# Side-chain substitutions in a minibinder against a Tyr recombinase domain

The target is a Tyr recombinase domain-containing protein from Companilactobacillus.

Target sequence: MEEIVMKKIRTSNLTKYELEIIDNYARVYGSLANTAGLEVLLALYTGMRFKEISGLTWEDIDLVNNSVRIVSKVSTKKIPVDSMVMFKLEDLKKEQRINYAKHGYVPETNYVFINKRMHRPTVVSLEKFISDSLNTNQRVLFRTLRDSVKEIDGHENIKRV

Starting binder sequence: MFFFFFFKYESKDLEKEHEELLKLIKKADEKKKKKALKIPKKILKEYLKEVKKADGDPKKVKKLHQKFYKKLVRKLLKELKNS

This is the structural model for those sequences.
């Protein structure tokens, strides 16, 4: 038995309770060492697509007005972001700058999400973070996270300040 | 600032306290906000440990969620009022 056992893909949307578990897990474990947690947290509070999160630069982050600029092929949008998420991004920036100096690292692009080991995010790493947070062997697709948040947003009129 | 997906969870005990917390956070200076954000980590770690023990039982997870968010809201209220 040397073959890799395929993980079962979760097909249902996440419940409110599961989203709250992911939120709390990301608040605890999202960091420079584990930027997947910060990326998941941002996705929870904004509904951003992976490509949009992965492509964020620090020029897109407005720490004064607690907003994020999303640049796409068709449009540029500015969306408000919860102050807790913005504080964690500010802490990431400070820690990241120290880490860059320590390693003599000069990034080609001023991306927000570059971790302690100078790696950029992958969708697989975000999905693993989600599965770990739920303590499940199932693969939870990033799209499922987004769809679950949209379902809750559309029904709940979630207050994002 | 804690955005809670579960405002709609019908936590009657928390409704007034939660609104008070939001008002205090809106007024808090940046030092208070940062201090308050650091405090929940210990409570959240305890919550996550208990959720893992519940092994996906939705009734247990719901009860744990309500218990620990009550604890979290009350802790944050205390910290923000005292500063």

All structures and binding effects described here come from computation rather than measurement.

## p.Lys34Met

In the starting binder, which serves as the first reference, Lys34 of helix 2 rests on target Phe87 and forms a salt bridge with Glu90, near the like-charged Lys94. Computed against the reference, p.Lys34Met is strongly negative for binding. No reliable pose emerges. Methionine offers a long nonpolar chain but no charge, so losing the salt bridge is a likely cause.

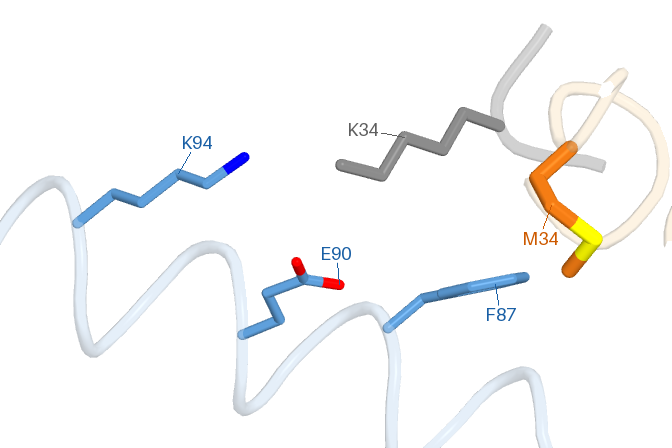
The p.Lys34Met substitution beside Phe87, Glu90 and Lys94, with the old side chain gray, the new one orange and target residues blue. These views use one predicted model apiece and draw its polar contacts as dashes; a bond that most other predictions lack is treated as absent in the text.

## p.Tyr69Arg

Binder Tyr69, in helix 3, has no lasting contact with the target. Modelling p.Tyr69Arg suggests essentially unchanged binding. Arg69 pairs with target Glu20, and the binder's N-terminal loop gains some packing while losing a backbone hydrogen bond. These changes may cancel, and the reference stays.

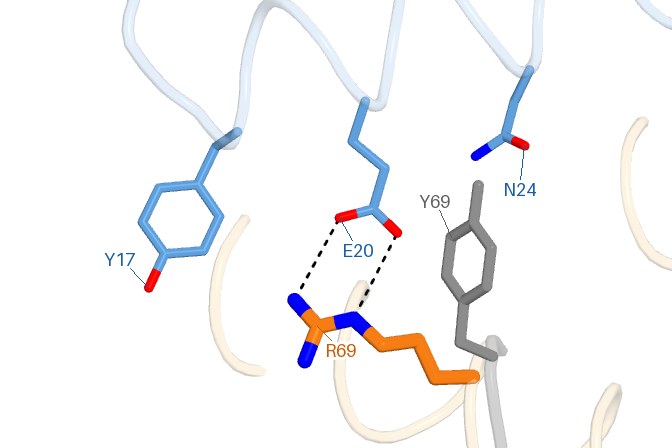
The p.Tyr69Arg substitution near target Tyr17, Glu20 and Asn24.

## p.Lys34Arg

This design replaces the binder lysine that touches target Phe87 and Glu90. With p.Lys34Arg in place, predicted binding is stronger than for the reference. Arg34 keeps both contacts and adds a salt bridge to Asp91, probably because its broad guanidinium group can span neighboring carboxylates. Elsewhere, binder Tyr69 now hydrogen-bonds to target Glu20. This design becomes the reference.

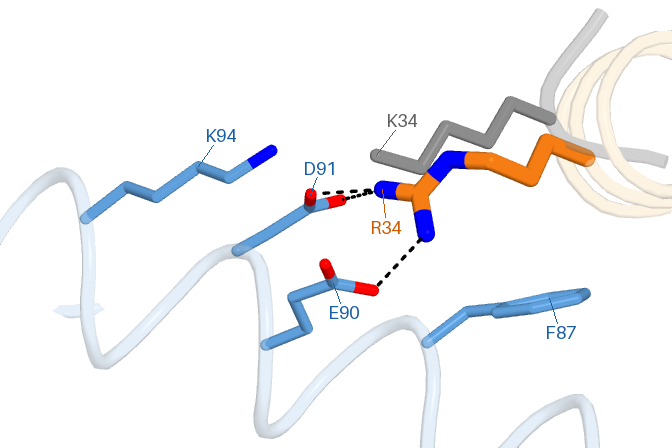
The p.Lys34Arg substitution with target Phe87, Glu90, Asp91 and Lys94.

## p.Leu37Val and p.Tyr47Trp

In binder helix 2, Leu37 lies against target Met84 and Phe87, and Tyr47 against Asn24. Relative to the reference, the double substitution is predicted to bind much more weakly. Trp47 spreads across Glu20, Ile21 and Asn24, but the shorter Val37 retains only Met84, and binder Glu30 and Lys33 also leave Phe87. Uncovering that ring may be costly, although the two effects cannot be separated. Neither substitution is kept.

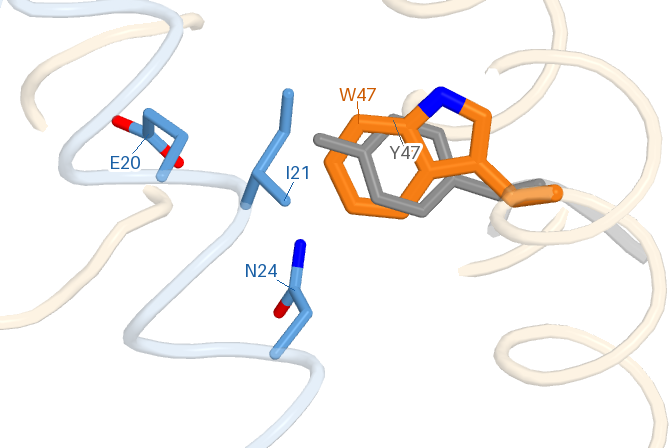
The p.Tyr47Trp substitution beside target Glu20, Ile21 and Asn24.

## p.Leu37Gln

Here binder Leu37, which contacts target Met84 and Phe87, changes alone. The p.Leu37Gln design is compared with the reference, and its predicted binding is far worse. Like valine, glutamine keeps Met84 but loses Phe87. The patch seems to need a side chain that is both nonpolar and long enough, so leucine stays.

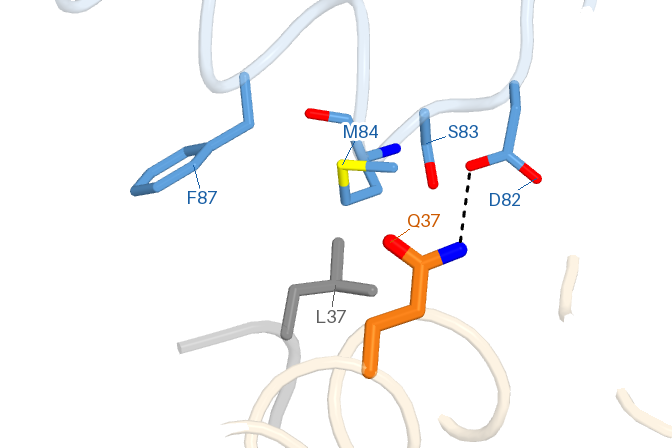
The p.Leu37Gln substitution near target Ser83, Met84 and Phe87.

## p.Tyr47Trp and p.Lys52Ile

Binder Tyr47 touches target Asn24, while Lys52, farther along helix 2, touches Asn135. Computed against the reference, this pair is strongly negative for binding and is dropped. There is no dependable pose from which to read a cause. Tryptophan at 47 now appears in two unfavorable designs, but never alone, so its role remains uncertain.

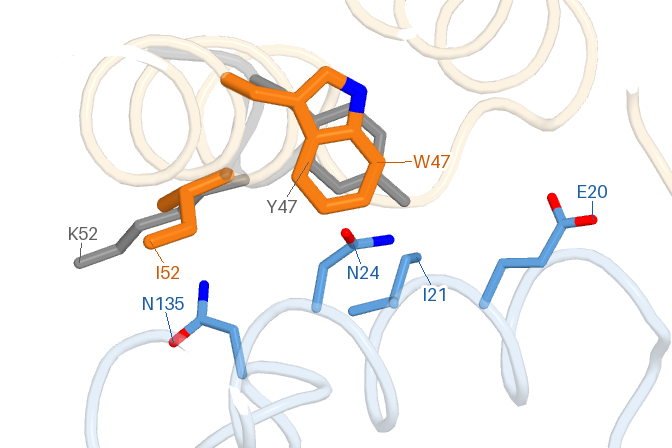
The p.Tyr47Trp and p.Lys52Ile substitutions with target Glu20, Ile21, Asn24 and Asn135.

## p.Met1Asp and p.Leu44Tyr

Binder Met1 makes a backbone hydrogen bond to target Asp82 and touches Val161; Leu44 nestles against Asn24, Arg27 and Val28. Modelling the pair suggests much poorer binding, and the reference stands. The binder cannot be placed with confidence. Asp1 might repel target Asp82, or Tyr44 might crowd the target helix, but neither idea is tested separately.

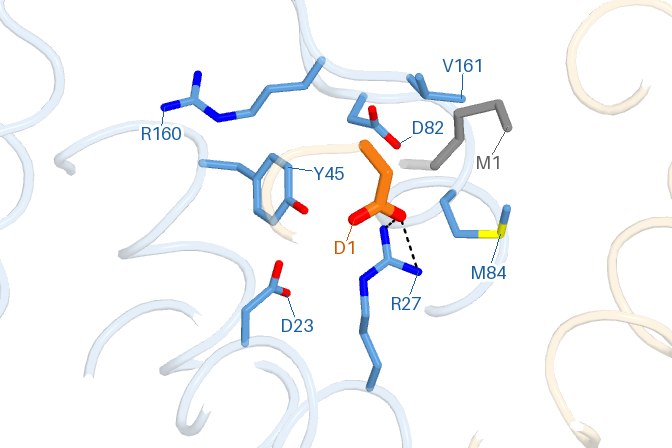
The p.Met1Asp substitution near target Tyr45, Asp82 and Val161.

## p.Phe5Gly and p.Lys62Glu

Phe5, in the binder's N-terminal loop, contacts target Ile158 and Lys159, and Lys62 of helix 3 lies along Tyr17. With both substitutions in place, predicted binding is about the same as for the reference. Gly5 has no persistent contact, whereas Glu62 keeps the Tyr17 packing and adds a hydrogen bond to it. The effects may offset each other, or both may be small. Neither substitution is carried forward.

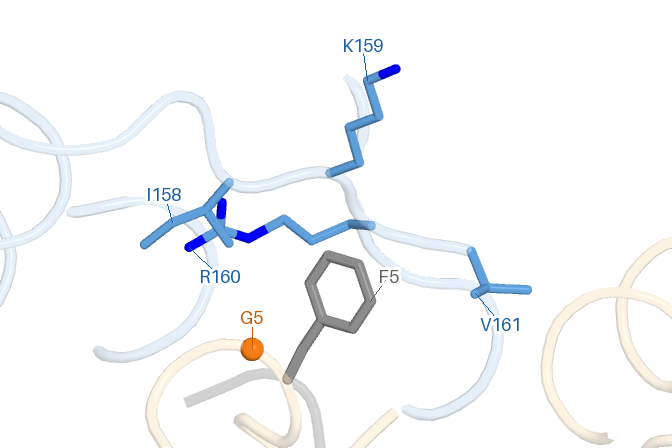
The p.Phe5Gly substitution beside target Ile158 and Lys159.

## p.Glu30Arg

Binder Glu30, one helical turn from Arg34, leans on target Phe87. Relative to the reference, p.Glu30Arg is predicted to bind more strongly. Arg30 preserves the ring contact and forms a salt bridge with target Glu90. Reversing the charge probably suits this acidic neighborhood, and the design becomes the reference.

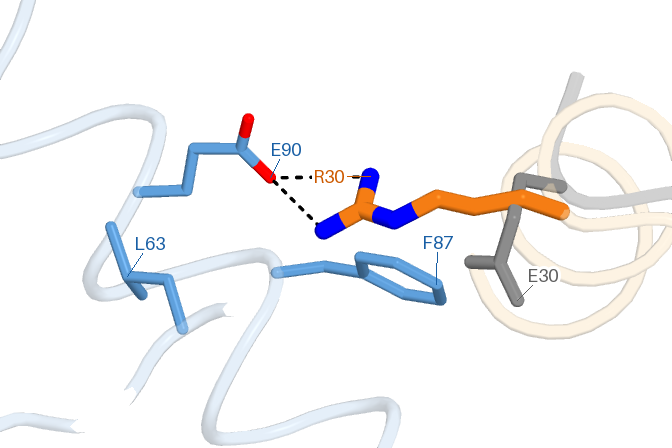
The p.Glu30Arg substitution with target Leu63, Phe87 and Glu90.

## p.Leu44Asn and p.Leu48Met

Both binder leucines contact target Asn24 and Val28, and Leu48 also meets Tyr25. When this design is compared with the reference, its predicted binding is far worse. The pose shifts: Asn44 keeps Val28 and hydrogen-bonds to Tyr29, while Met48 only grazes Tyr25, Asp132 and Ser133. The new polar contact apparently cannot replace the packing of the leucine pair, which is retained.

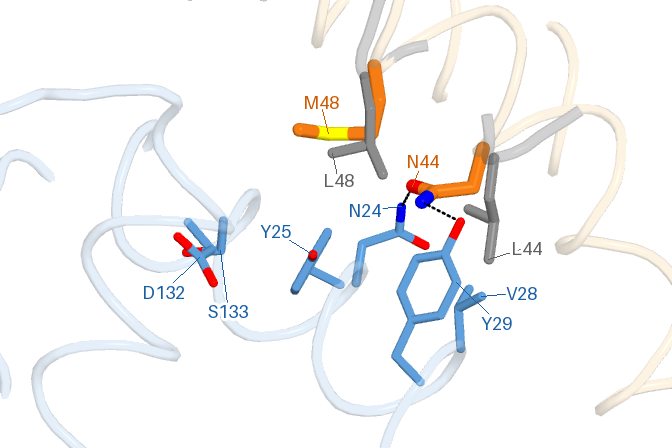
The p.Leu44Asn and p.Leu48Met substitutions near target Asn24, Tyr25, Val28 and Tyr29, with the old binder overlaid on the new pose.

## p.Arg34His

Binder Arg34 covers target Phe87 and pairs with Glu90 and Asp91. Computed against the reference, p.Arg34His is strongly negative for binding and yields no trustworthy pose. Histidine is shorter and mostly uncharged at neutral pH, so it probably cannot sustain the salt bridges. Arginine stays.

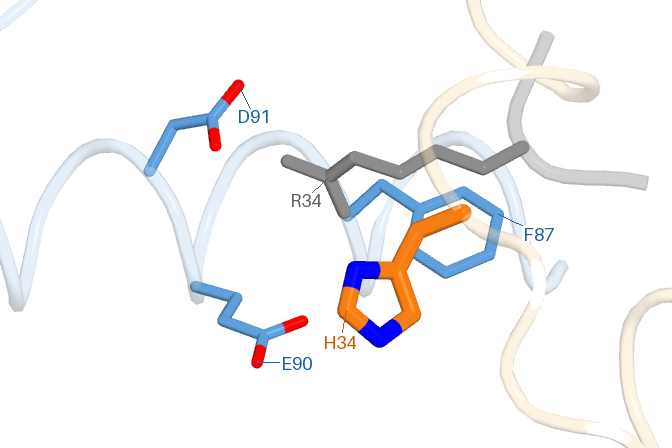
The p.Arg34His substitution beside target Phe87, Glu90 and Asp91.

## p.Arg34Lys

This design restores the original lysine in place of the arginine contacting target Phe87, Glu90 and Asp91. Modelling p.Arg34Lys suggests much poorer binding, without a reliable pose, and it is not adopted. Positive charge alone seems insufficient; arginine's reach and flat, hydrogen-bonding head may matter. Lysine does support a pose in the starting binder, however, and the contacts do not explain why it fares so poorly alongside Arg30.

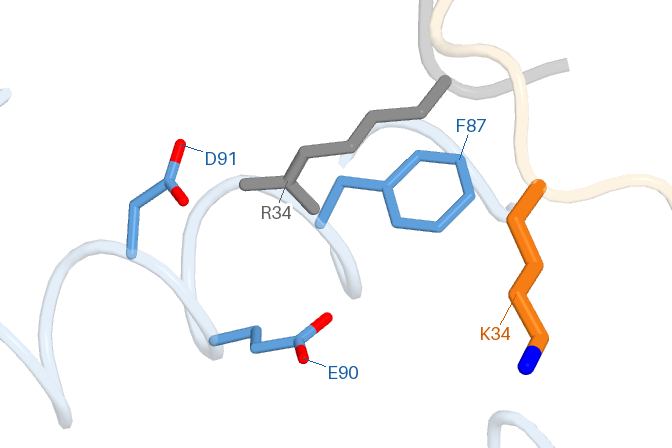
The p.Arg34Lys substitution with target Phe87, Glu90 and Asp91.

## p.Arg30Asn and p.Arg34Tyr

Both binder arginines touch target Phe87 and pair with Glu90, and Arg34 also reaches Asp91. With the two replaced, predicted binding is much weaker than for the reference. Asn30 makes no stable contact, and Tyr34 keeps only Phe87. Aromatic packing seems unable to compensate for the missing salt bridges, so both arginines remain.

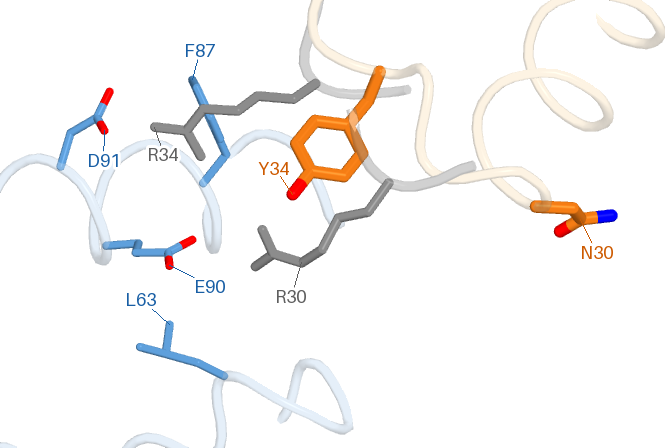
The p.Arg30Asn and p.Arg34Tyr substitutions near target Phe87, Glu90 and Asp91.

## p.Phe2Gly and p.Pro40Glu

Binder Phe2 only brushes target Arg27, Tyr45 and Lys159, and Pro40 in helix 2 has no regular contact. Relative to the reference, this pair is predicted to bind more strongly. The pose shifts, and Glu40 forms a salt bridge with target Arg27. Gly2 makes little contact itself, but binder Phe3 gains packing on Asn24, the Phe6 backbone bonds to Glu20, and Ile25 meets Met84. Binder Arg34 loses Glu90, and Glu19 and Leu22 lose Lys159.

The new charge pair, a more flexible loop, or removal of a proline from the helix could each contribute, and none is isolated. This design becomes the reference.

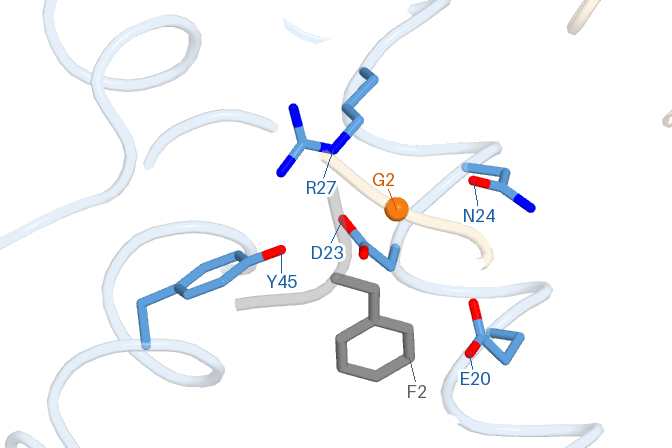
The p.Phe2Gly substitution near target Glu20, Asp23, Asn24, Arg27 and Tyr45, with the old binder overlaid on the new pose.

## p.Tyr9Arg

Tyr9, in a binder loop, makes only glancing contact with target Glu156. The p.Tyr9Arg design is compared with the reference, and its predicted binding is roughly equivalent. Arg9 forms a salt bridge with Glu156 but also approaches target Lys16, so attraction and repulsion may balance. The reference is unchanged.

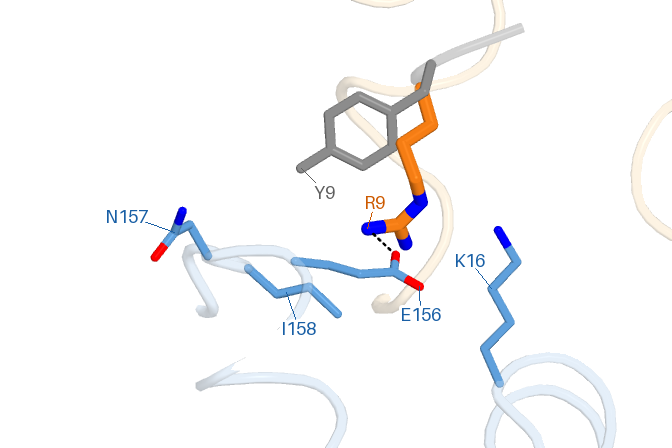
The p.Tyr9Arg substitution with target Lys16, Glu156 and Ile158.

## The final design

The best design carries p.Phe2Gly, p.Glu30Arg, p.Lys34Arg and p.Pro40Glu. It is predicted to bind far better than the starting binder, with a confidently modelled interface.

Final binder sequence: MGFFFFFKYESKDLEKEHEELLKLIKKADRKKKRKALKIEKKILKEYLKEVKKADGDPKKVKKLHQKFYKKLVRKLLKELKNS

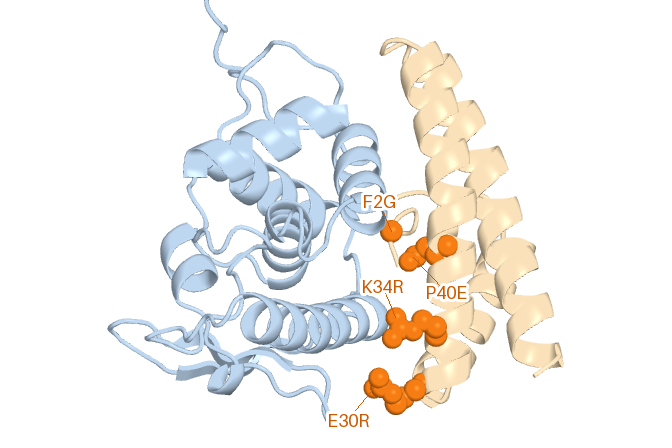
The final complex, with the target pale blue, the binder pale orange and side chains that differ from the start as orange spheres.

## What this target wants from a binder

The predictions favor arginines at binder positions 30 and 34, where they lie against target Phe87 and, in the final model, pair with Glu90 and Asp91, respectively. Beside them, position 37 favors leucine, which covers both Met84 and Phe87.

Along the target helix spanning Tyr17 to Val28, the favored designs retain nonpolar Leu44, Leu48 and Val51 and aromatic Tyr47, while binder Val61, Lys62 and His65 cover Tyr17. The binder's N-terminal loop adds backbone hydrogen bonds, notably to target Glu20. Glutamate at 40, facing target Arg27, and glycine at 2 are favored as a combination.

The predictions argue against replacing Arg34, even with lysine, and against a shorter or polar residue at 37. Changes at 44, 47 and 48 also warrant caution, although they appear only in paired substitutions. An added salt bridge is not sufficient in itself: those from positions 9 and 69 leave predicted binding about the same.